Student: The target is the RCK C-terminal domain of TrkA, a potassium uptake protein from Escherichia coli O6:H1.

Its sequence is: LQVVNFAEGKVSLAVVKAYYGGPLIGNALSTMREHMPHIDTRVAAIFRHDRPIRPQGSTIVEAGDEVFFIAASQHIRAVMSELQR

The starting nanobody is: EVQLVESGGRLVRTGGSLRLSCAASGDLLGVIIVGWFRQAPGKEREVVAEIFNVDGLTWHADFVKGRFTISRDNAKNTVYLQMNSLKPEDTAVYYCAALQIVTPRSLYKHWGQGTQVTVSS

Structure prediction before any mutation:
């Protein structure tokens, strides 16, 4: 878990490594809202095989991907908890 | 490599408006945030506004809310700062910066050379 703050500490960027069987795998990014319906978050970047790929709504996360996401700082811990359960 | 070129800074009167441009070029993959910063004489550089590449979410510092708006044109790889109701205290060198994720553990912030904005009374 890594957290980097922006906008005078009001926005956080964090990274989660996608694991087999986890909530990120196998679904397009456009469905992420269904996992966290009350928390506003966005995927900012994905690294796959040590290279960045451009996230799009149709992008499917694979095991081993490192997914960078942003959220308001007061929500970042809840987002991380949901994505790592 | 990311290259950023700011333009549009000039002398304007109090109450005036100005639009700054930040043209981005080079390898932009992994760039996640572009922002405007400013540094007035004798002061530390401060964030003015930021825009997130993936969805265009924006953040503006409280001291510019309602007066400045960050935006972008993806076709031109250009980020703008629209500055309205300018005050003498907005006088500063304005810098564009881009945050790039190069590896999962390496974040690089790239800076332009700056453009001078001077607001006269």
């Amino acid at each position: 878990l890594q957290v980097v703050n922006f906008a005078e500490g009001k926005v956080s960027l964090a990274v989660v490594k996608a694991y087999y069987g986890g909530p990120l795998i196998g679904n397009a990014l456009s469905t992420m809202r269904e996992h966290m319906p009350h928390i506003d978050t966005r995927v900012a970047a994905i690294f796959r095989h040590d290279r960045p790929i451009r996230p799009q709504g149709s992008t499917i996360v694979e095991a081993g991907d490192e997914v960078f996401f942003i959220a308001a700082s007061q929500h970042i811990r809840a987002v991380m908890s949901e994505l790592q359960r | 490599e990311v290259q950023l070129v700011e333009s549009g800074g000039r002398l304007v009167r109090t109450g005036g408006s100005l639009r700054l441009s930040c043209a981005a070029s080079g390898d932009l993959l992994g760039v996640i945030i572009v922002g405007w910063f400013r540094q007035a004489p004798g002061k530390e550089r401060e964030v003015v506004a930021e825009i997130f590449n993936v969805d265009g979410l924006t953040w503006h510092a409280d001291f510019v809310k309602g007066r400045f708006t960050i935006s972008r044109d993806n076709a031109k790889n250009t980020v703008y700062l629209q500055m309205n109701s300018l005050k003498p205290e907005d006088t500063a060198v304005y810098y564009c910066a881009a945050l790039q994720i190069v590896t999962p553990r390496s974040l690089y912030k790239h800076w332009g050379q700056g453009t001078q904005v001077t607001v006269s009374s």

Where is the site?

Tutor: Mostly on the target's strands, including Phe6, Leu13, Ala44, Phe47 and Phe68, with some neighboring loops. Every structure and binding change here is computed by a model rather than measured.

Student: Is the binder mutation L29F, together with T103S, likely to harm binding?

Tutor: No, it is predicted to be neutral. In CDR1, Phe29 rests on target Pro52 as leucine does. In CDR3, Ser103 only grazes the target, like threonine. The start remains the running best.

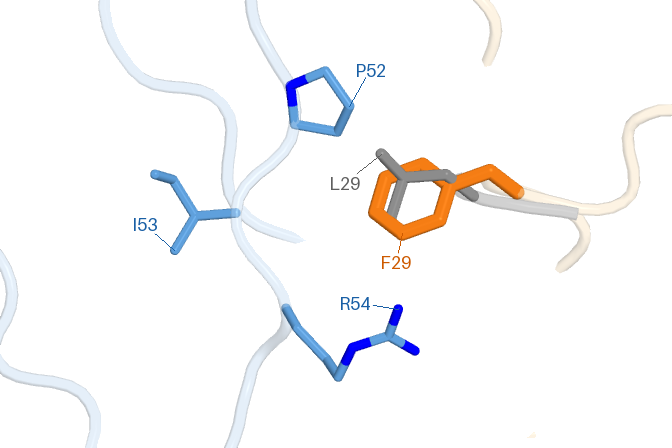
L29F beside target Pro52, Ile53 and Arg54, with the old side chain gray, the new one orange and target residues blue. Here and below, any dashes link polar atoms that lie close in one sampled model; the text counts only contacts that most of the models share.

Student: If the running best acquires L57F, L99F and I101A, which way does binding move?

Tutor: Upward, the model predicts. In CDR2, Phe57 trades a glancing touch on target Ile70 for packing against Val11. In CDR3, Phe99 keeps target Phe6, perhaps benefiting from ring-to-ring contact, and the smaller Ala101 still meets target Phe47 and Phe68. No mutation earns the credit alone, and all three carry forward.

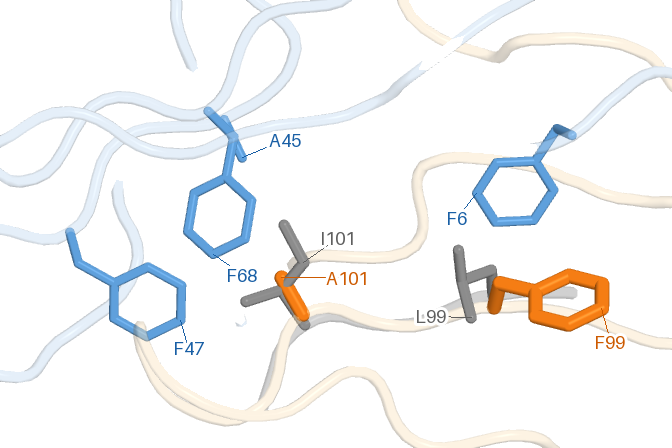
I101A and L99F with target Phe6, Ala45, Phe47 and Phe68.

Student: Is the I33R, F99L mutant worth pursuing?

Tutor: No, its predicted binding is far worse. Binder Ile33 and Phe99 both lie against target Phe6, but the mutant cannot be placed reliably. Burying a charge there while removing a ring may be the cost.

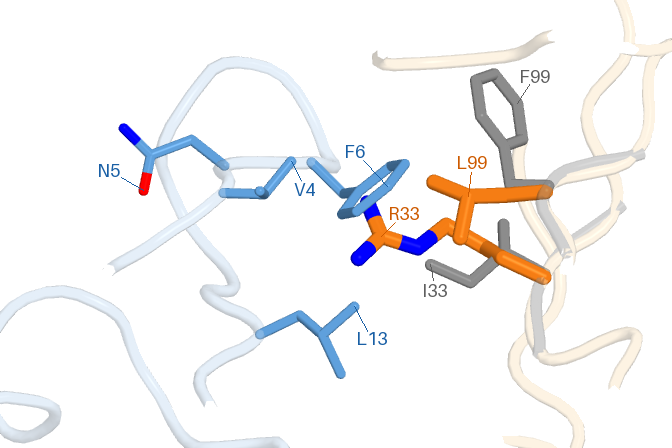
I33R and F99L, laid onto the earlier design's pose, near target Val4, Phe6 and Leu13.

Student: Is binding lost with I32V and I33V?

Tutor: No, a gain is predicted, making this the running best. Each CDR1 side chain loses a carbon. Val32 keeps target Ala44 but gives up Leu13, Ala45 and Phe68, while Val33 stays on target Phe6. The loop may fit more easily, though the contacts alone don't explain the gain.

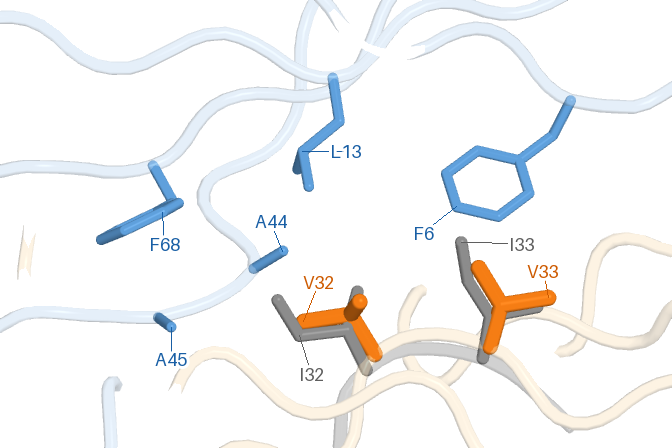
I32V and I33V with target Phe6, Leu13, Ala44 and Phe68.

Student: If the binder carries S106I and L107V, does binding get stronger?

Tutor: No, it is expected to stay about the same. Binder position 106 has no lasting contact either way. The shorter Val107 keeps target Val4 but not Phe6 or Leu13, and binder Phe57 leaves target Val11, apparently at little cost. Neither mutation is kept.

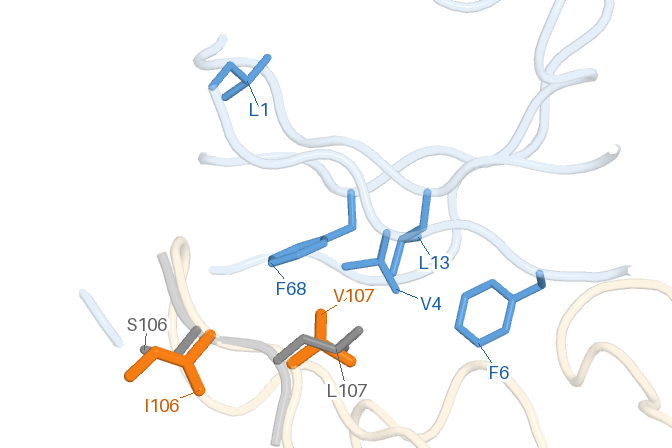
L107V and S106I near target Leu1, Val4, Phe6 and Leu13.

Student: Are V32I and F52P likely to be harmful?

Tutor: No, they are modelled as neutral. Ile32 regains target Leu13. Pro52 keeps target Ile70 but loses the old ring's contacts with Phe6 and Val11, and binder Asp55 loses its salt bridge to target Arg42. Binder Phe57 picks up target Asp40, Ile70 and Ala71, which may compensate. The running best stands.

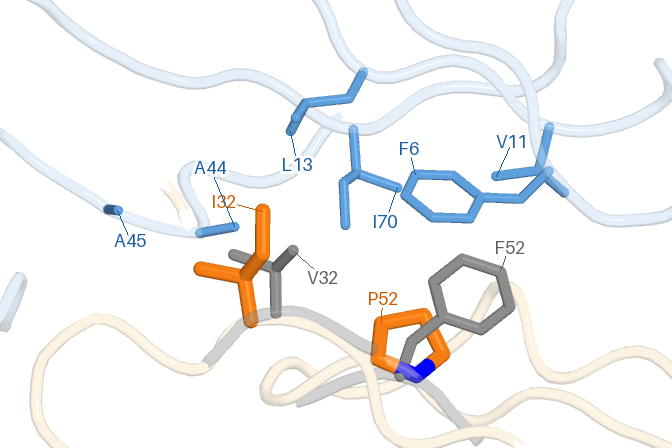
V32I and F52P with target Phe6, Val11, Leu13, Ala44 and Ile70.

Student: Suppose it acquires W59V and R105H. Where does binding go?

Tutor: Downward, by prediction, so both are dropped. Binder Trp59 spans target Ala7 and Glu8, whereas valine reaches only Ala7. His105 brushes target Gln2, where arginine has no steady partner, and the CDR3 backbone gains hydrogen bonds to Gln2. Losing the broad ring may outweigh those gains.

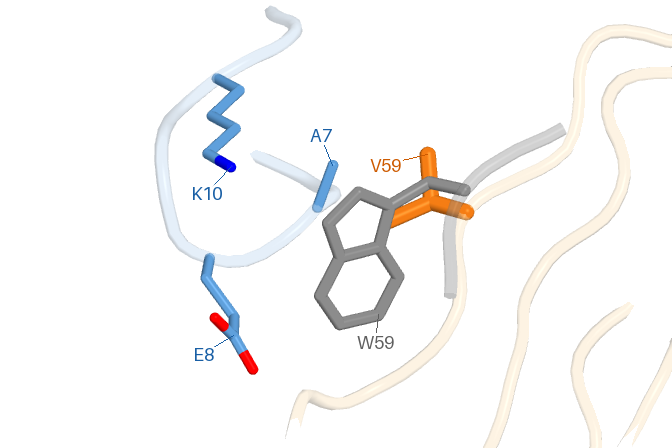
W59V beside target Ala7, Glu8 and Lys10.

Student: Is L29F with E50A worth pursuing?

Tutor: No, computed binding is far worse, with no trustworthy pose. In the running best, Leu29 meets target Pro52 and Arg54, while Glu50 lies against target Phe6 and hydrogen-bonds to the Ala7 backbone. Alanine's side chain cannot make that bond, and L29F is tolerated in the first mutant, so E50A is the likelier cause.

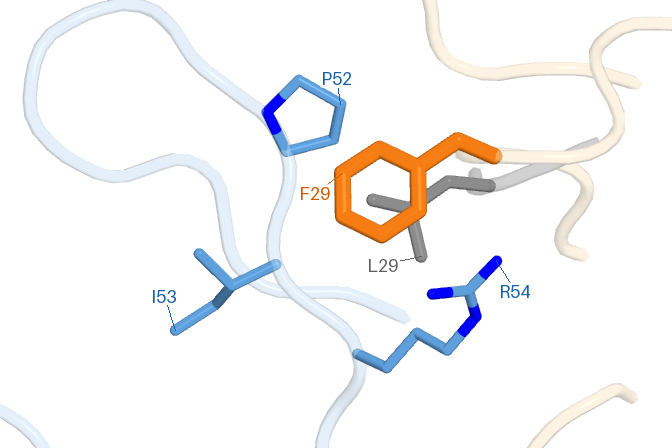
L29F with target Pro52, Ile53 and Arg54.

Student: Is binding lost with W59V and A101V?

Tutor: Yes, predicted binding declines. Val59 again misses target Glu8. Val101 meets target Phe47 and Phe68 as alanine does, but binder Val54 comes off target Ala44. Two weaker mutants now share W59V, which points toward tryptophan mattering without isolating it.

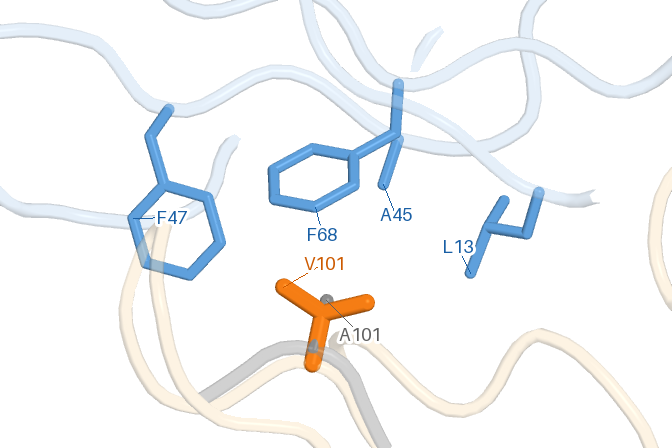
A101V among target Leu13, Ala45, Phe47 and Phe68.

Student: Would F52W, N53W and S106W strengthen binding?

Tutor: No, it is expected to weaken instead. Trp52 keeps target Phe6, Val11 and Ile70, and position 106 still finds no partner. Trp53 forfeits asparagine's hydrogen bond to the target Ala44 backbone. Binder Val54 and Phe57 also lose target Arg42 and Val11 respectively, so the added bulk may unsettle CDR2.

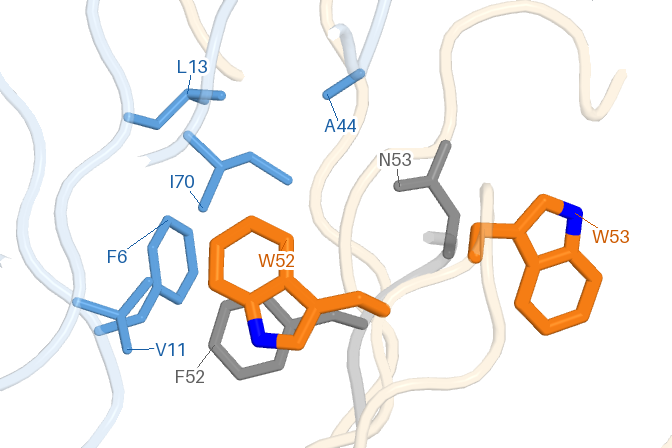
F52W and N53W with target Phe6, Val11, Ala44 and Ile70.

Student: Are F99L and R105S likely to hurt?

Tutor: Yes, the predicted loss is large. Leu99 still contacts target Phe6, Ser105 skims target Gln2, and binder Val54 adds target Val43, so the contacts don't account for it. Both mutants carrying F99L fare far worse, which suggests the ring matters.

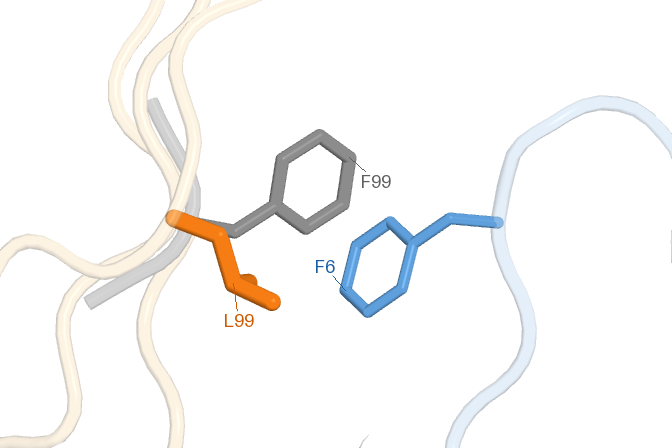
F99L beside target Phe6.

Student: With F99D and L107I in the running best, which direction does binding take?

Tutor: Downward, in the model. Asp99 hardly reaches target Phe6, and a carboxylate is probably a poor partner for that nonpolar ring. Ile107 keeps target Val4 and Phe6 but loses Leu13. Binder Phe57 and Pro104 gain some packing, while the bridge from binder Asp55 to target Arg42 disappears.

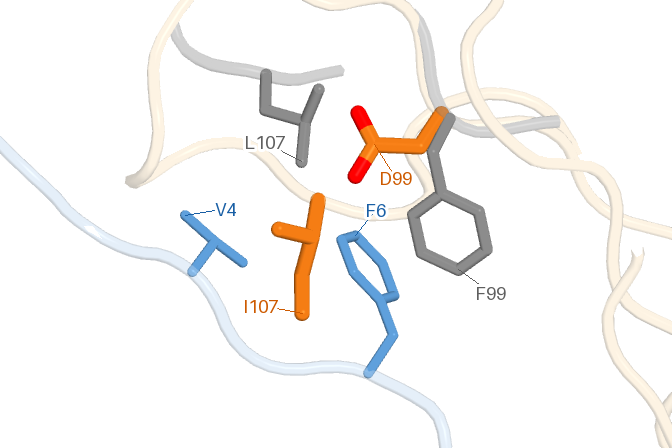
L107I and F99D near target Val4 and Phe6, with the old binder laid onto the new pose.

Student: Is the D55Y, S106A mutant worth pursuing?

Tutor: Not for binding, which is predicted to be about unchanged. Tyr55 still leans on target Arg42 without aspartate's salt bridge, and Ala106 just grazes target Leu1. The charge pair seems replaceable, perhaps because a ring also sits well against arginine.

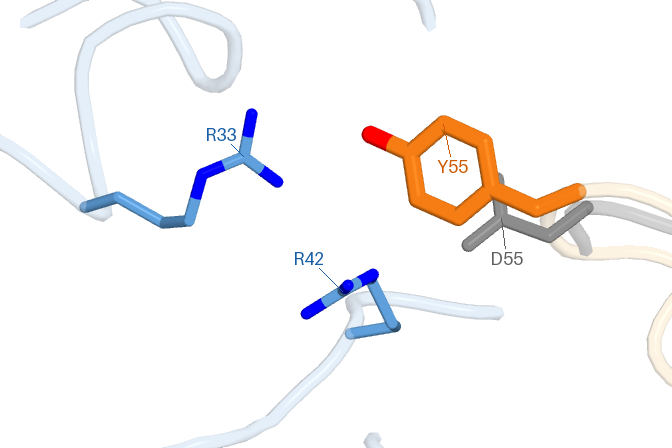
D55Y with target Arg33 and Arg42.

Student: Is binding lost with V32F and T103W?

Tutor: Yes, modelled binding falls, although contacts grow. Phe32 adds target Phe6 and Leu13 to Ala44. Trp103 turns a light touch into packing against target Phe47, Asp50 and Glu66, and binder Arg105 pairs with that glutamate. The large rings may crowd the interface, but either could be responsible.

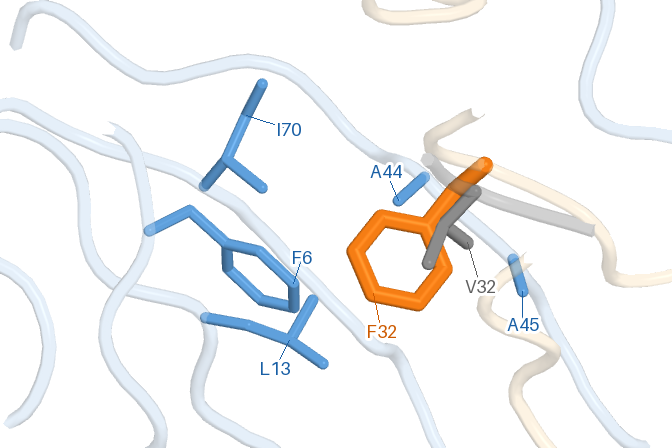
V32F among target Phe6, Leu13, Ala44 and Ile70.

Student: If the binder carries V32P and E50A, does it bind more strongly?

Tutor: No, it is predicted to weaken greatly, and no dependable pose emerges. Proline may distort CDR1 where Val32 meets target Ala44, and alanine removes the group that bonds to the target Ala7 backbone. E50A is again suspect, though again not alone.

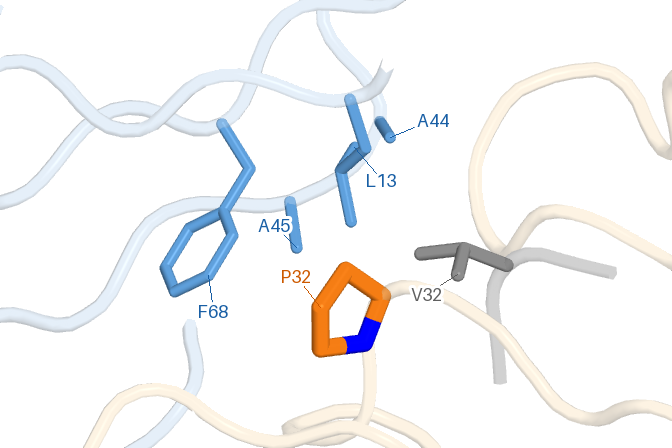
V32P near target Leu13, Ala44, Ala45 and Phe68.

Student: Are L28T and F57L likely to harm binding?

Tutor: No, they are predicted to help, and both carry forward. Thr28 lightly touches target Arg54, where leucine has no stable contact. Leu57, the starting residue, only skims target Val11 and Ile70, replacing firmer packing on Val11. Binder Arg105 gains a salt bridge to target Glu66, so the benefit may be indirect.

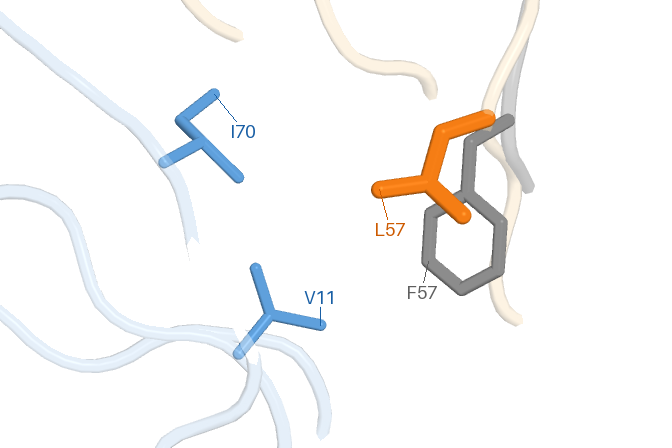
F57L beside target Val11 and Ile70.

Student: If this running best acquires F99Y and T103I, where does binding move?

Tutor: Probably nowhere; the prediction stays flat, so neither is kept. Tyr99 keeps a ring against target Phe6, and Ile103 settles against target Phe47 and Asp50, beyond threonine's faint contacts. Binder Pro104 loses target Phe47 and Glu66, and binder Arg105 swaps its Glu66 salt bridge for a backbone hydrogen bond. Gains and losses may cancel.

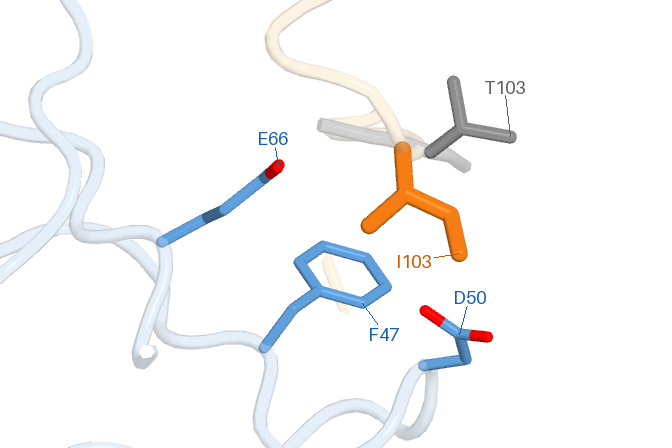
T103I with target Phe47, Asp50 and Glu66.

Student: Which design is best overall?

Tutor: The one carrying L28T, I32V, I33V, L99F and I101A. Its predicted binding is far better than the start's, with moderate confidence in the interface.

Its sequence is: EVQLVESGGRLVRTGGSLRLSCAASGDTLGVVVVGWFRQAPGKEREVVAEIFNVDGLTWHADFVKGRFTISRDNAKNTVYLQMNSLKPEDTAVYYCAAFQAVTPRSLYKHWGQGTQVTVSS

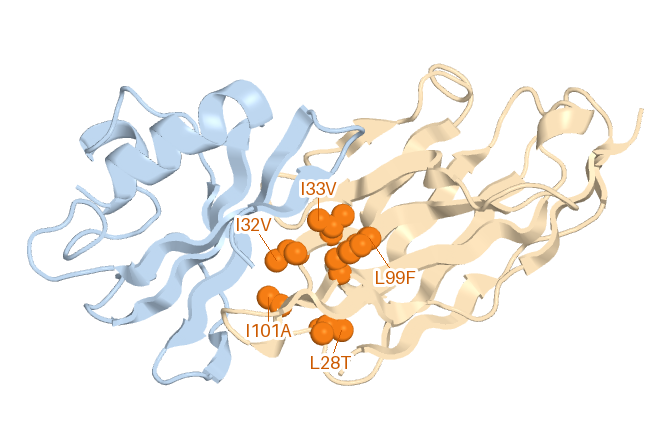
The final complex, with the target pale blue, the binder pale orange and side chains that differ from the start as orange spheres.

Student: What does this target want from a binder?

Tutor: The predictions favor surrounding target Phe6 with binder Val33, an aromatic ring at 99, and Glu50, which also bonds to the target backbone. They favor compact side chains at binder positions 32 and 101, broad Trp59 across target Ala7 and Glu8, and Asn53 bonding to the target Ala44 backbone. Binder positions 52, 55, 106 and 107 tolerate some change.

They disfavor mutants with alanine at binder position 50, arginine at 33, leucine or aspartate at 99, valine at 59, proline at 32, or large rings at 32 or 53. Because the mutations come in groups, each preference is an inference, but a comfortable fit appears to count for more than extra contacts.